# Fitting a helical minibinder to a GatB/YqeY domain

The target is a bacterial GatB/YqeY domain-containing protein: MSIAETLRKQLTQSLKARDRRTADTIRMIETKVMERRTSKGFSGEVDDALYLEVIAAYKKTLSKAVEEYEAMGERGAEQAEQLRFEADYCAQFLPQPLSEDEVRAAVRAAIEELGASDPKMSGRVVGHVMKAHKGRAEAGLVKRIAGEELG

The starting design is a 90-residue minibinder: MSDDRRIRLFELAREARRILSDMMEDLMEGRPENALANLKRLRELIPEIKEVAAEDDPDPSGITEEFRDIRFWASFVMEDLRELERASRR

The predicted pose of the binder on its target:
């Protein structure tokens, strides 16, 4: 079942169940897909690849917003909770991020493949890991671990 | 931007989303009078959105990006509503 079909089915189910939080999240995803389809220079198809791209970008925005409202403490807690719910909904469609152990293994493999022995090669090691794992690797974590392994 | 302004902007963004969702449903269910009432509610939010979002400081939360998406969504709902208004009056 495509992502588009899954979202359409879950929207129907959410509306029947009076689950407005889920329904609104799905509608925002669909709005963003429609915006991408009508944007200047768009030449692709509306397929799973586009949906994943939109969902990943939206989750990233939501996660940043969660941090902003959590930084307010209790004053922002309700807002952060709502945003986290939406980010979690998006996450179900995305590959699970690599754990710290998995990132460390990937960094060590990249170091071995590149023959990297010098901290100055950190950027090349990071780039190799990010390319090999296509967004499953969190960039900040990869940078930290690359620094640890090359230093 | 202050924490109070960010909270208020969030509330406005989510209220606008809720109203648009209701309007879309009203149109799909053949209830254009309800959609027009919800359009009035949405328009009543615009002055406060403009006032709260008018601060010169950068928006680190990204909530102003959400208003761009809401505006895009509203443009489709408004086009459908204008067609219904034309069909219902002279």
């Amino acid at each position: 079942m495509s992502i588009a079909e899954t979202l359409r089915k879950q929207l129907t189910q959410s509306l029947k169940a009076r689950d407005r939080r889920t329904a609104d999240t799905i509608r925002m995803i669909e709005t963003k897909v429609m915006e991408r389809r009508t944007s200047k220079g768009f030449s692709g198809e509306v397929d799973d690849a586009l949906y994943l791209e939109v969902i990943a970008a939206y989750k990233k925005t939501l996660s940043k917003a969660v941090e902003e409202y959590e930084a307010m403490g209790e004053r922002g807690a309700e807002q952060a909770e709502q945003l986290r719910f939406e980010a979690d909904y998006c996450a179900q469609f995305l590959p699970q991020p690599l754990s710290e152990d998995e990132v460390r293994a990937a960094v060590r493999a990249a170091i071995e493949e590149l023959g990297a022995s010098d901290p100055k090669m950190s950027g090349r090691v990071v780039g190799h890991v990010m390319k090999a794992h296509k967004g499953r690797a969190e960039a900040g974590l990869v940078k930290r671990i690359a620094g640890e392994e090359l230093g | 931007m202050s924490d109070d302004r960010r909270i208020r902007l969030f509330e406005l963004a989510r209220e606008a989303r809720r109203i648009l969702s209701d309007m879309m449903e009203d149109l799909m269910e053949g209830r254009p009078e309800n959609a027009l009432a919800n359009l009035k509610r949405l328009r009543e939010l615009i002055p406060e959105i403009k006032e709260v979002a008018a601060e010169d400081d950068p928006d680190p939360s990204g909530i102003t990006e959400e208003f761009r998406d809401i505006r895009f969504w509203a443009s489709f709902v408004m086009e459908d509503l204008r067609e219904l208004e034309r069909a219902s009056r002279r």

The site is mostly helical, mixing greasy side chains (target M28, M34, Y69, M72, L83) with charged ones (target R20, E35, E68, R75, E86). The binder meets it mainly with its first and third helices. All structures and outcomes here come from a prediction model, and real binding may differ. Each candidate adds substitutions to the best binder so far, the incumbent.

## The first helix and the loop at position 60

Do R14A, R17E and E25L make this binder stickier? No, it is predicted to be far less sticky, with no reliable docking arrangement. Binder R14 and R17 both form salt bridges to target E86 in the incumbent, while binder E25 only grazes target L15 and R27. Removing one positive charge and reversing the other plausibly turns attraction into repulsion.

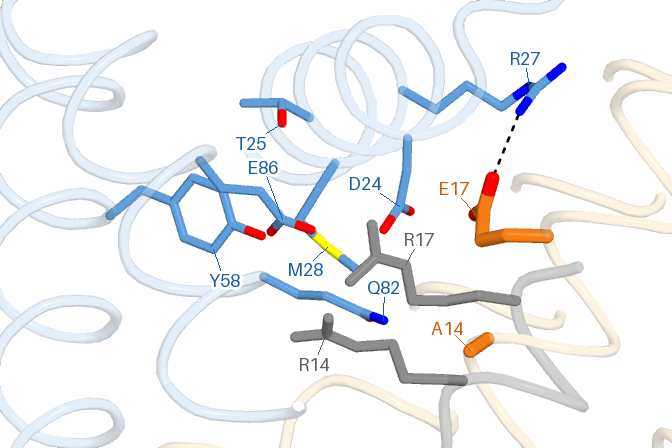
R17E and R14A near target M28 and E86, with old side chains in gray, new ones in orange and target residues in blue. Here and below, any dashes link polar atoms that lie close in one sampled model; some don't hold up in repeat predictions, and the text doesn't count them.

How does the candidate with R14S and P60S stack up against the incumbent? Far behind on predicted binding. Binder S14 gives up the bridge to target E86, and S60 only brushes target E68, where proline rested. Binder R6 also loses its bridge to target E68. The damage could stem from either substitution.

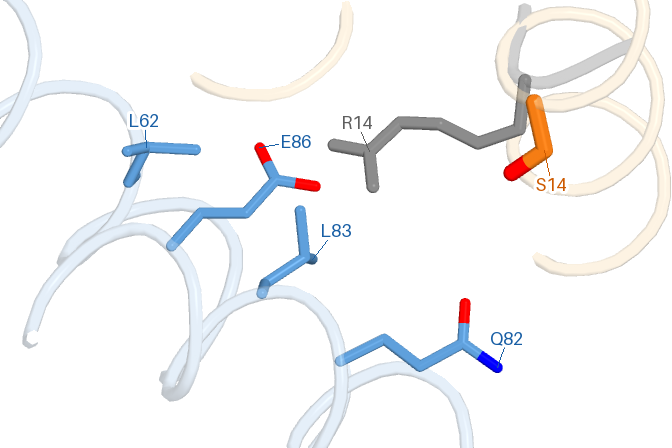
R14S beside target Q82, L83 and E86.

Do P60V and F76I raise predicted binding? They don't; they lower it. Binder V60 hardly reaches target E68, I76 loses the phenylalanine's contact with target M34, and W73 comes off target R27. Both replacements are hydrophobic, which suggests that shape and reach matter as well as greasiness.

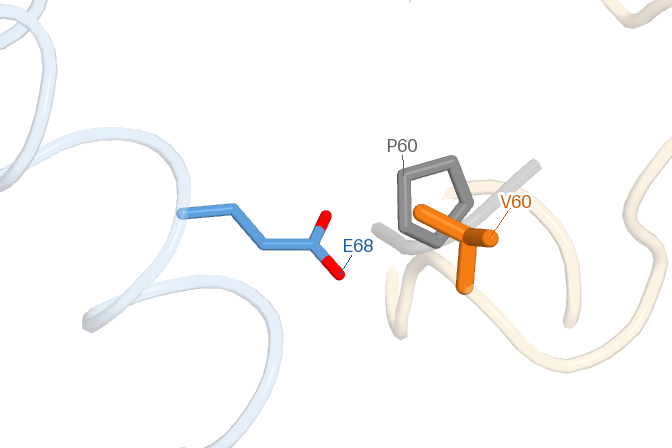
P60V next to target E68.

Is the binder stickier with R6K, F10Y and R14F? No, far less sticky in the model, which cannot place it reliably. In the incumbent, binder R6 bridges to target E68, F10 nestles among target Y69, Q79, Q82 and L83, and R14 pairs with target E86. A shorter cation, an added hydroxyl and a lost charge might each disturb this face.

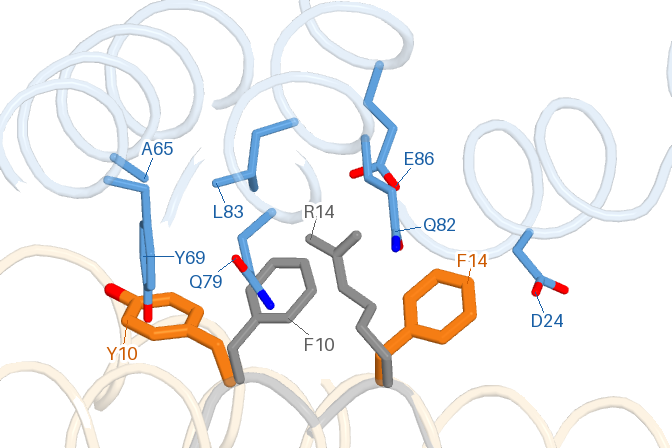
F10Y and R14F overlaid on the incumbent's pose, near target Y69, Q79, L83 and E86.

## The central patch and the rim at target Y69

Where do E25Y, E65A and E66M leave the binder relative to the incumbent? Far ahead in predicted binding, and all three carry forward. Binder E66 had no consistent partner, but methionine there lies against target M28 and L83. Binder Y25 turns a glancing contact into packing on target L15, while A65, like the glutamate before it, just skims target T61. Covering greasy surface while shedding acids is the likely benefit, though the credit is shared. It comes even as binder R14 loses its bridge to target E86.

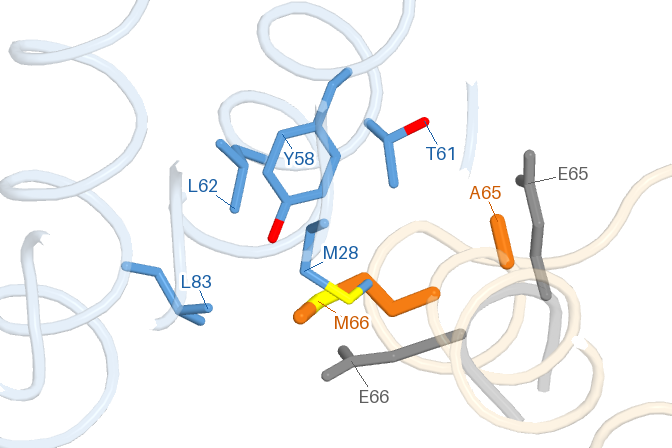
E66M and E65A facing target M28, T61 and L83.

Does adding R6A and I70L raise predicted binding? It doesn't; it lowers it sharply. Binder A6 keeps a backbone hydrogen bond and packing with target Y69, but loses arginine's hold on target E68 and M72. Binder L70 only grazes target M28, which isoleucine packed against, and M66 loses that methionine too. The rim and the center both appear to loosen.

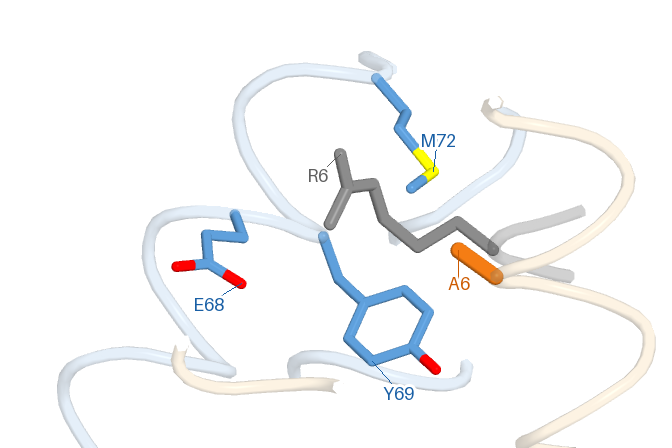
R6A beside target E68, Y69 and M72.

Do R6Y, R17K and M24Q make the binder stickier? No, the prediction is about equally sticky. Binder Y6 cannot form a salt bridge, yet still covers target E68, Y69 and M72, hinting that bulk can stand in for charge here. Binder K17 keeps the bridge to target E86 while shedding arginine's other contacts, and Q24 leans on target R27 as methionine did.

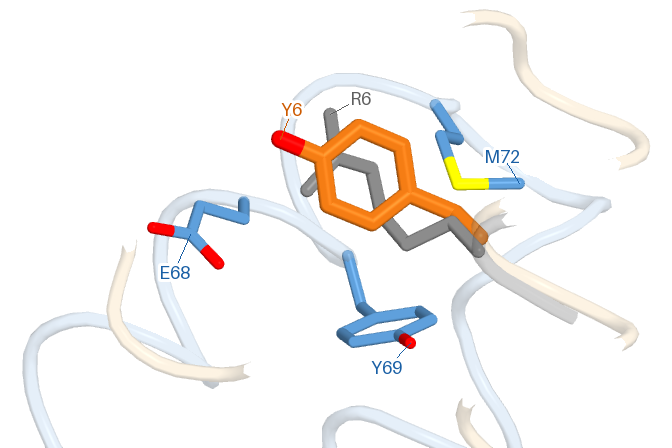
R6Y against target E68, Y69 and M72.

How does the candidate with G62I and D69S compare? It is ahead on predicted binding and becomes the incumbent. Binder G62 offered a backbone hydrogen bond to target E68; isoleucine instead packs against target A65 and L83. Binder D69 bridged to target K32 but sat close to the like charge of target E35, whereas serine hydrogen-bonds to target T31. Added hydrophobic contact and relief from repulsion could both contribute, outweighing the loss of binder R6's bridge to target E68.

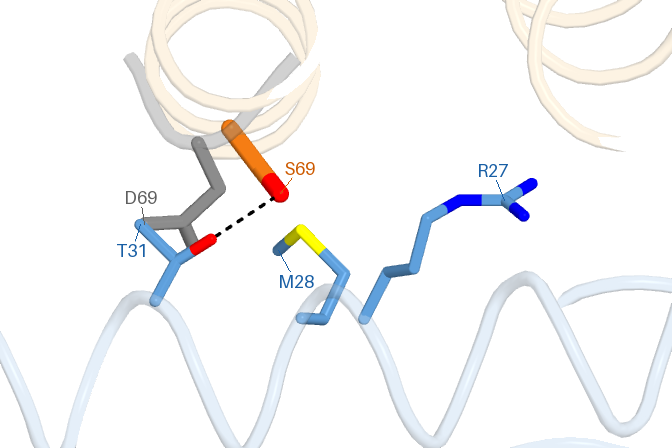
D69S near target R27, M28 and T31, with the old binder laid onto the new pose.

## Along the length of the first helix

Do R18A, Y25L and M28I raise predicted binding? They don't; it stays flat. Binder A18 still touches target R20, and L25 rests on target K16, the tyrosine's partner in the current incumbent. At binder position 28, isoleucine trades target T12 and K16 for L15. This end seems to accept several nonpolar shapes.

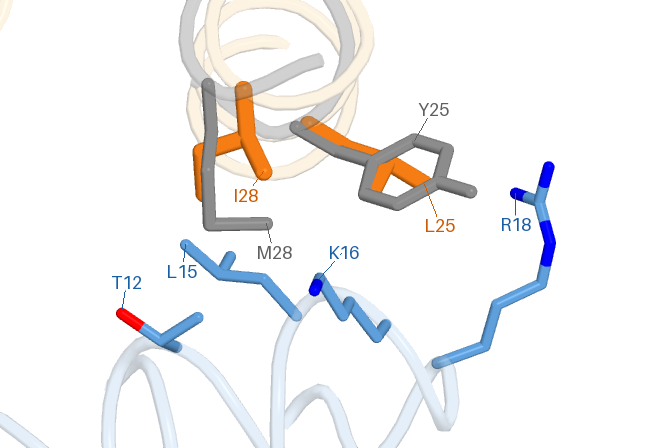
Y25L and M28I near target T12, L15 and K16.

Is a binder with R6A and R17H any stickier? No, it is computed to be far less sticky, and it shifts on the target. Binder H17 meets target R27, M28 and T31 but loses arginine's salt bridge to target E86, as might be expected of a shorter, mostly neutral side chain. Binder A6 keeps the incumbent's contacts with target Y69 and M72. That points toward position 17, although R6A also featured in an earlier large drop.

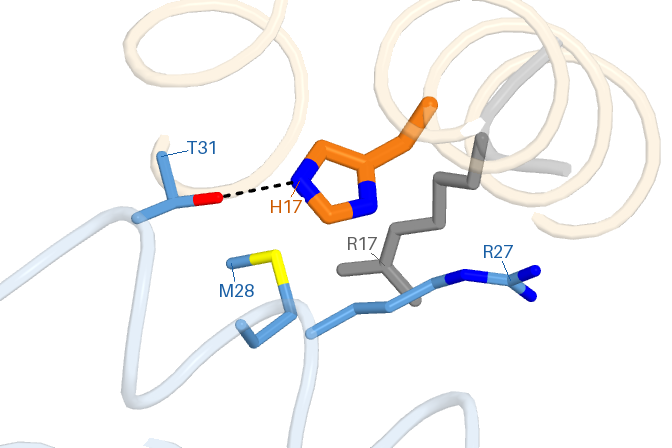
R17H near target R27, M28 and T31, with the old binder laid onto the new pose.

How does the pairing of I7L and M28I stack up? Roughly level in predicted binding. Binder L7 keeps isoleucine's contacts with target M72 and R75 and extends to target Y69 and Q79, while binder R6 stops packing on that tyrosine. Binder I28 swaps target K16 for L15. Contact seems to be redistributed more than gained.

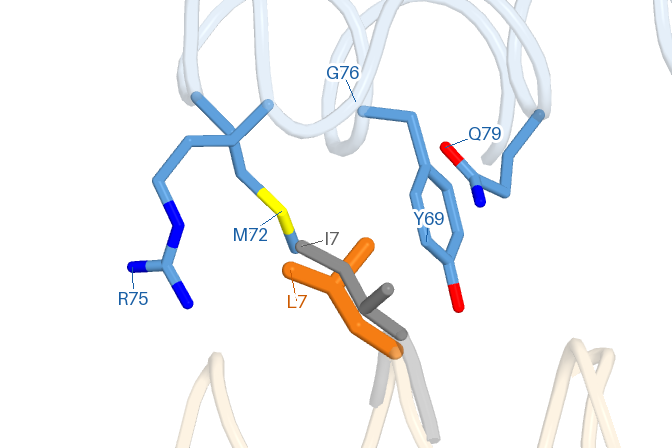
I7L among target Y69, M72, R75 and Q79.

Do R14A and Y25I raise predicted binding? They don't; it is essentially unchanged. Binder R14 pairs with target E78 in this incumbent, and alanine forfeits that bridge. Binder I25 moves from target K16 to target L15 and R18. The arginine is apparently dispensable in this setting, unless the isoleucine compensates.

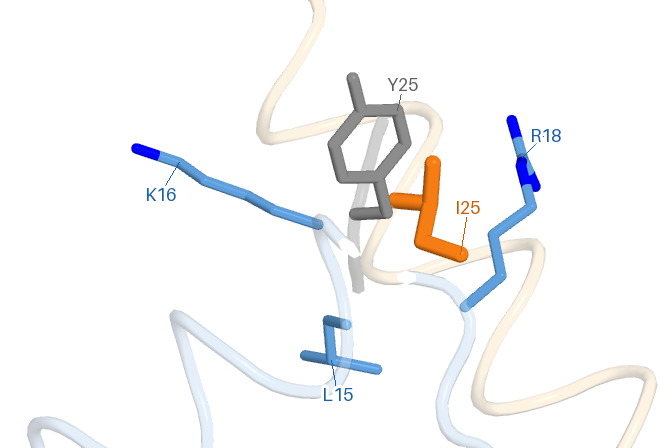
Y25I beside target L15, K16 and R18.

## The edges of the interface and the second helix

Do I7L and E33D make the binder stickier? No, about equally sticky by prediction. Binder L7 again adds target Y69 and Q79 to its neighbors, while position 33, on the second helix, has no lasting target contact with either acid. Leucine and isoleucine look interchangeable at position 7.

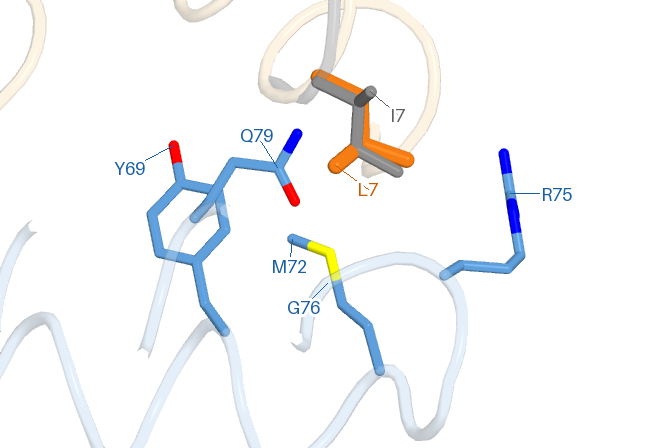
I7L facing target Y69, M72, R75 and Q79.

Where does the candidate with R18A, M28I and F72L stand against the incumbent? Roughly level on modelled binding. Binder A18 stays against target R20, and I28 touches target L15 and K16 in place of T12 and K16. Binder L72 packs on target T31, where phenylalanine reached M34. Each position retains a partner, which may explain the tolerance.

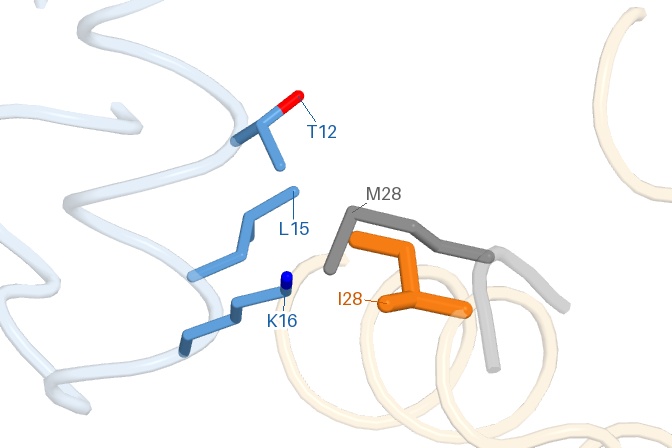
Binder M28I near target T12, L15 and K16.

Do R14A, P47A and E51R raise predicted binding? They don't; it falls steeply, and no dependable pose emerges. Binder R14's bridge to target E78 cannot survive alanine, but R14A was tolerated alongside Y25I. Binder P47 and E51 sit on the second helix without regular target contact. The contacts don't explain this result, and an indirect effect on the fold is only a guess.

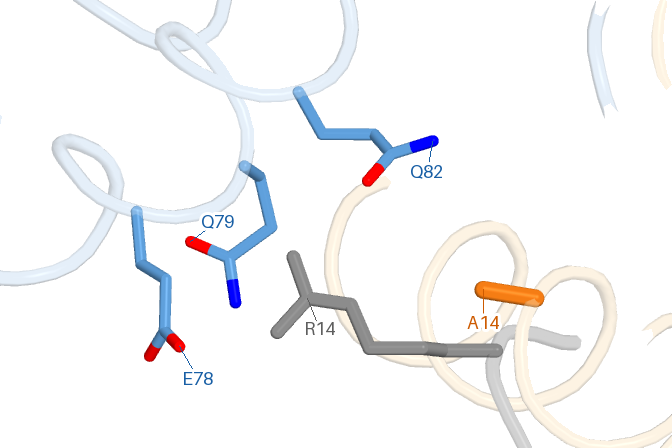
R14A overlaid on the incumbent's pose, near target E78, Q79 and Q82.

Is the binder stickier with E11N, R18Q and D22E? No, its expected stickiness is about the same. Binder N11 keeps the hydrogen bond to target Q79 and removes an acid close to target E78. Binder Q18 still touches target R20, but E22 loses aspartate's salt bridges to target R18 and R20. Gain and loss may cancel, or both may be minor.

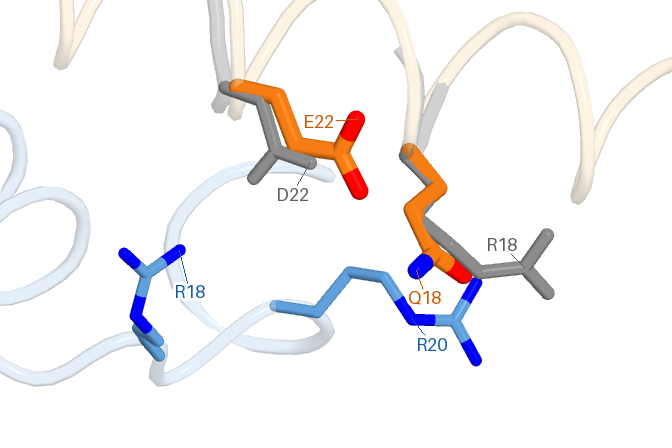
D22E and R18Q near target R18 and R20.

## What this target wants

The best design carries E25Y, G62I, E65A, E66M and D69S, and is predicted to bind far better than the start, with a confidently modelled interface: MSDDRRIRLFELAREARRILSDMMYDLMEGRPENALANLKRLRELIPEIKEVAAEDDPDPSIITAMFRSIRFWASFVMEDLRELERASRR

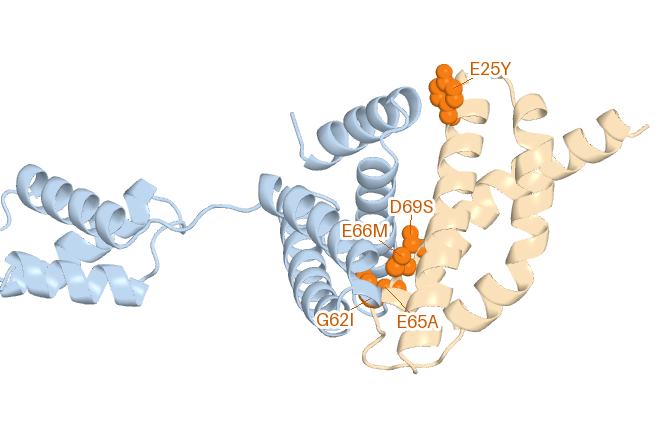
The final complex, with the target in pale blue, the binder in pale orange and side chains that differ from the start as orange spheres.

The predictions favor a first helix that covers the target's Y69 and M72 region, with a large side chain at binder position 6 (arginine or tyrosine), isoleucine or leucine at 7, and phenylalanine at 10 reaching toward target L83. They favor a long positive side chain at 17, arginine or lysine, facing target E86. Binder positions 25 and 28 accept various hydrophobic residues around target L15 and K16, and position 18 is forgiving.

On the third helix, the models prefer isoleucine at 62 against target A65 and L83, a small neutral hydrogen bonder at 69 for target T31, and the retained W73 by target R27. Uncharged residues at 65 and 66 belong to the favored set, although M66 has no persistent target contact in the final model. These preferences come from grouped substitutions, so their individual weights are unknown.

The predictions argue against alanine at binder position 6, glutamate or histidine at 17, and acids along the third helix's contact face. Replacing P60 or R14 calls for caution, since most candidates that do so fall behind, and even changes away from the interface cannot be assumed harmless.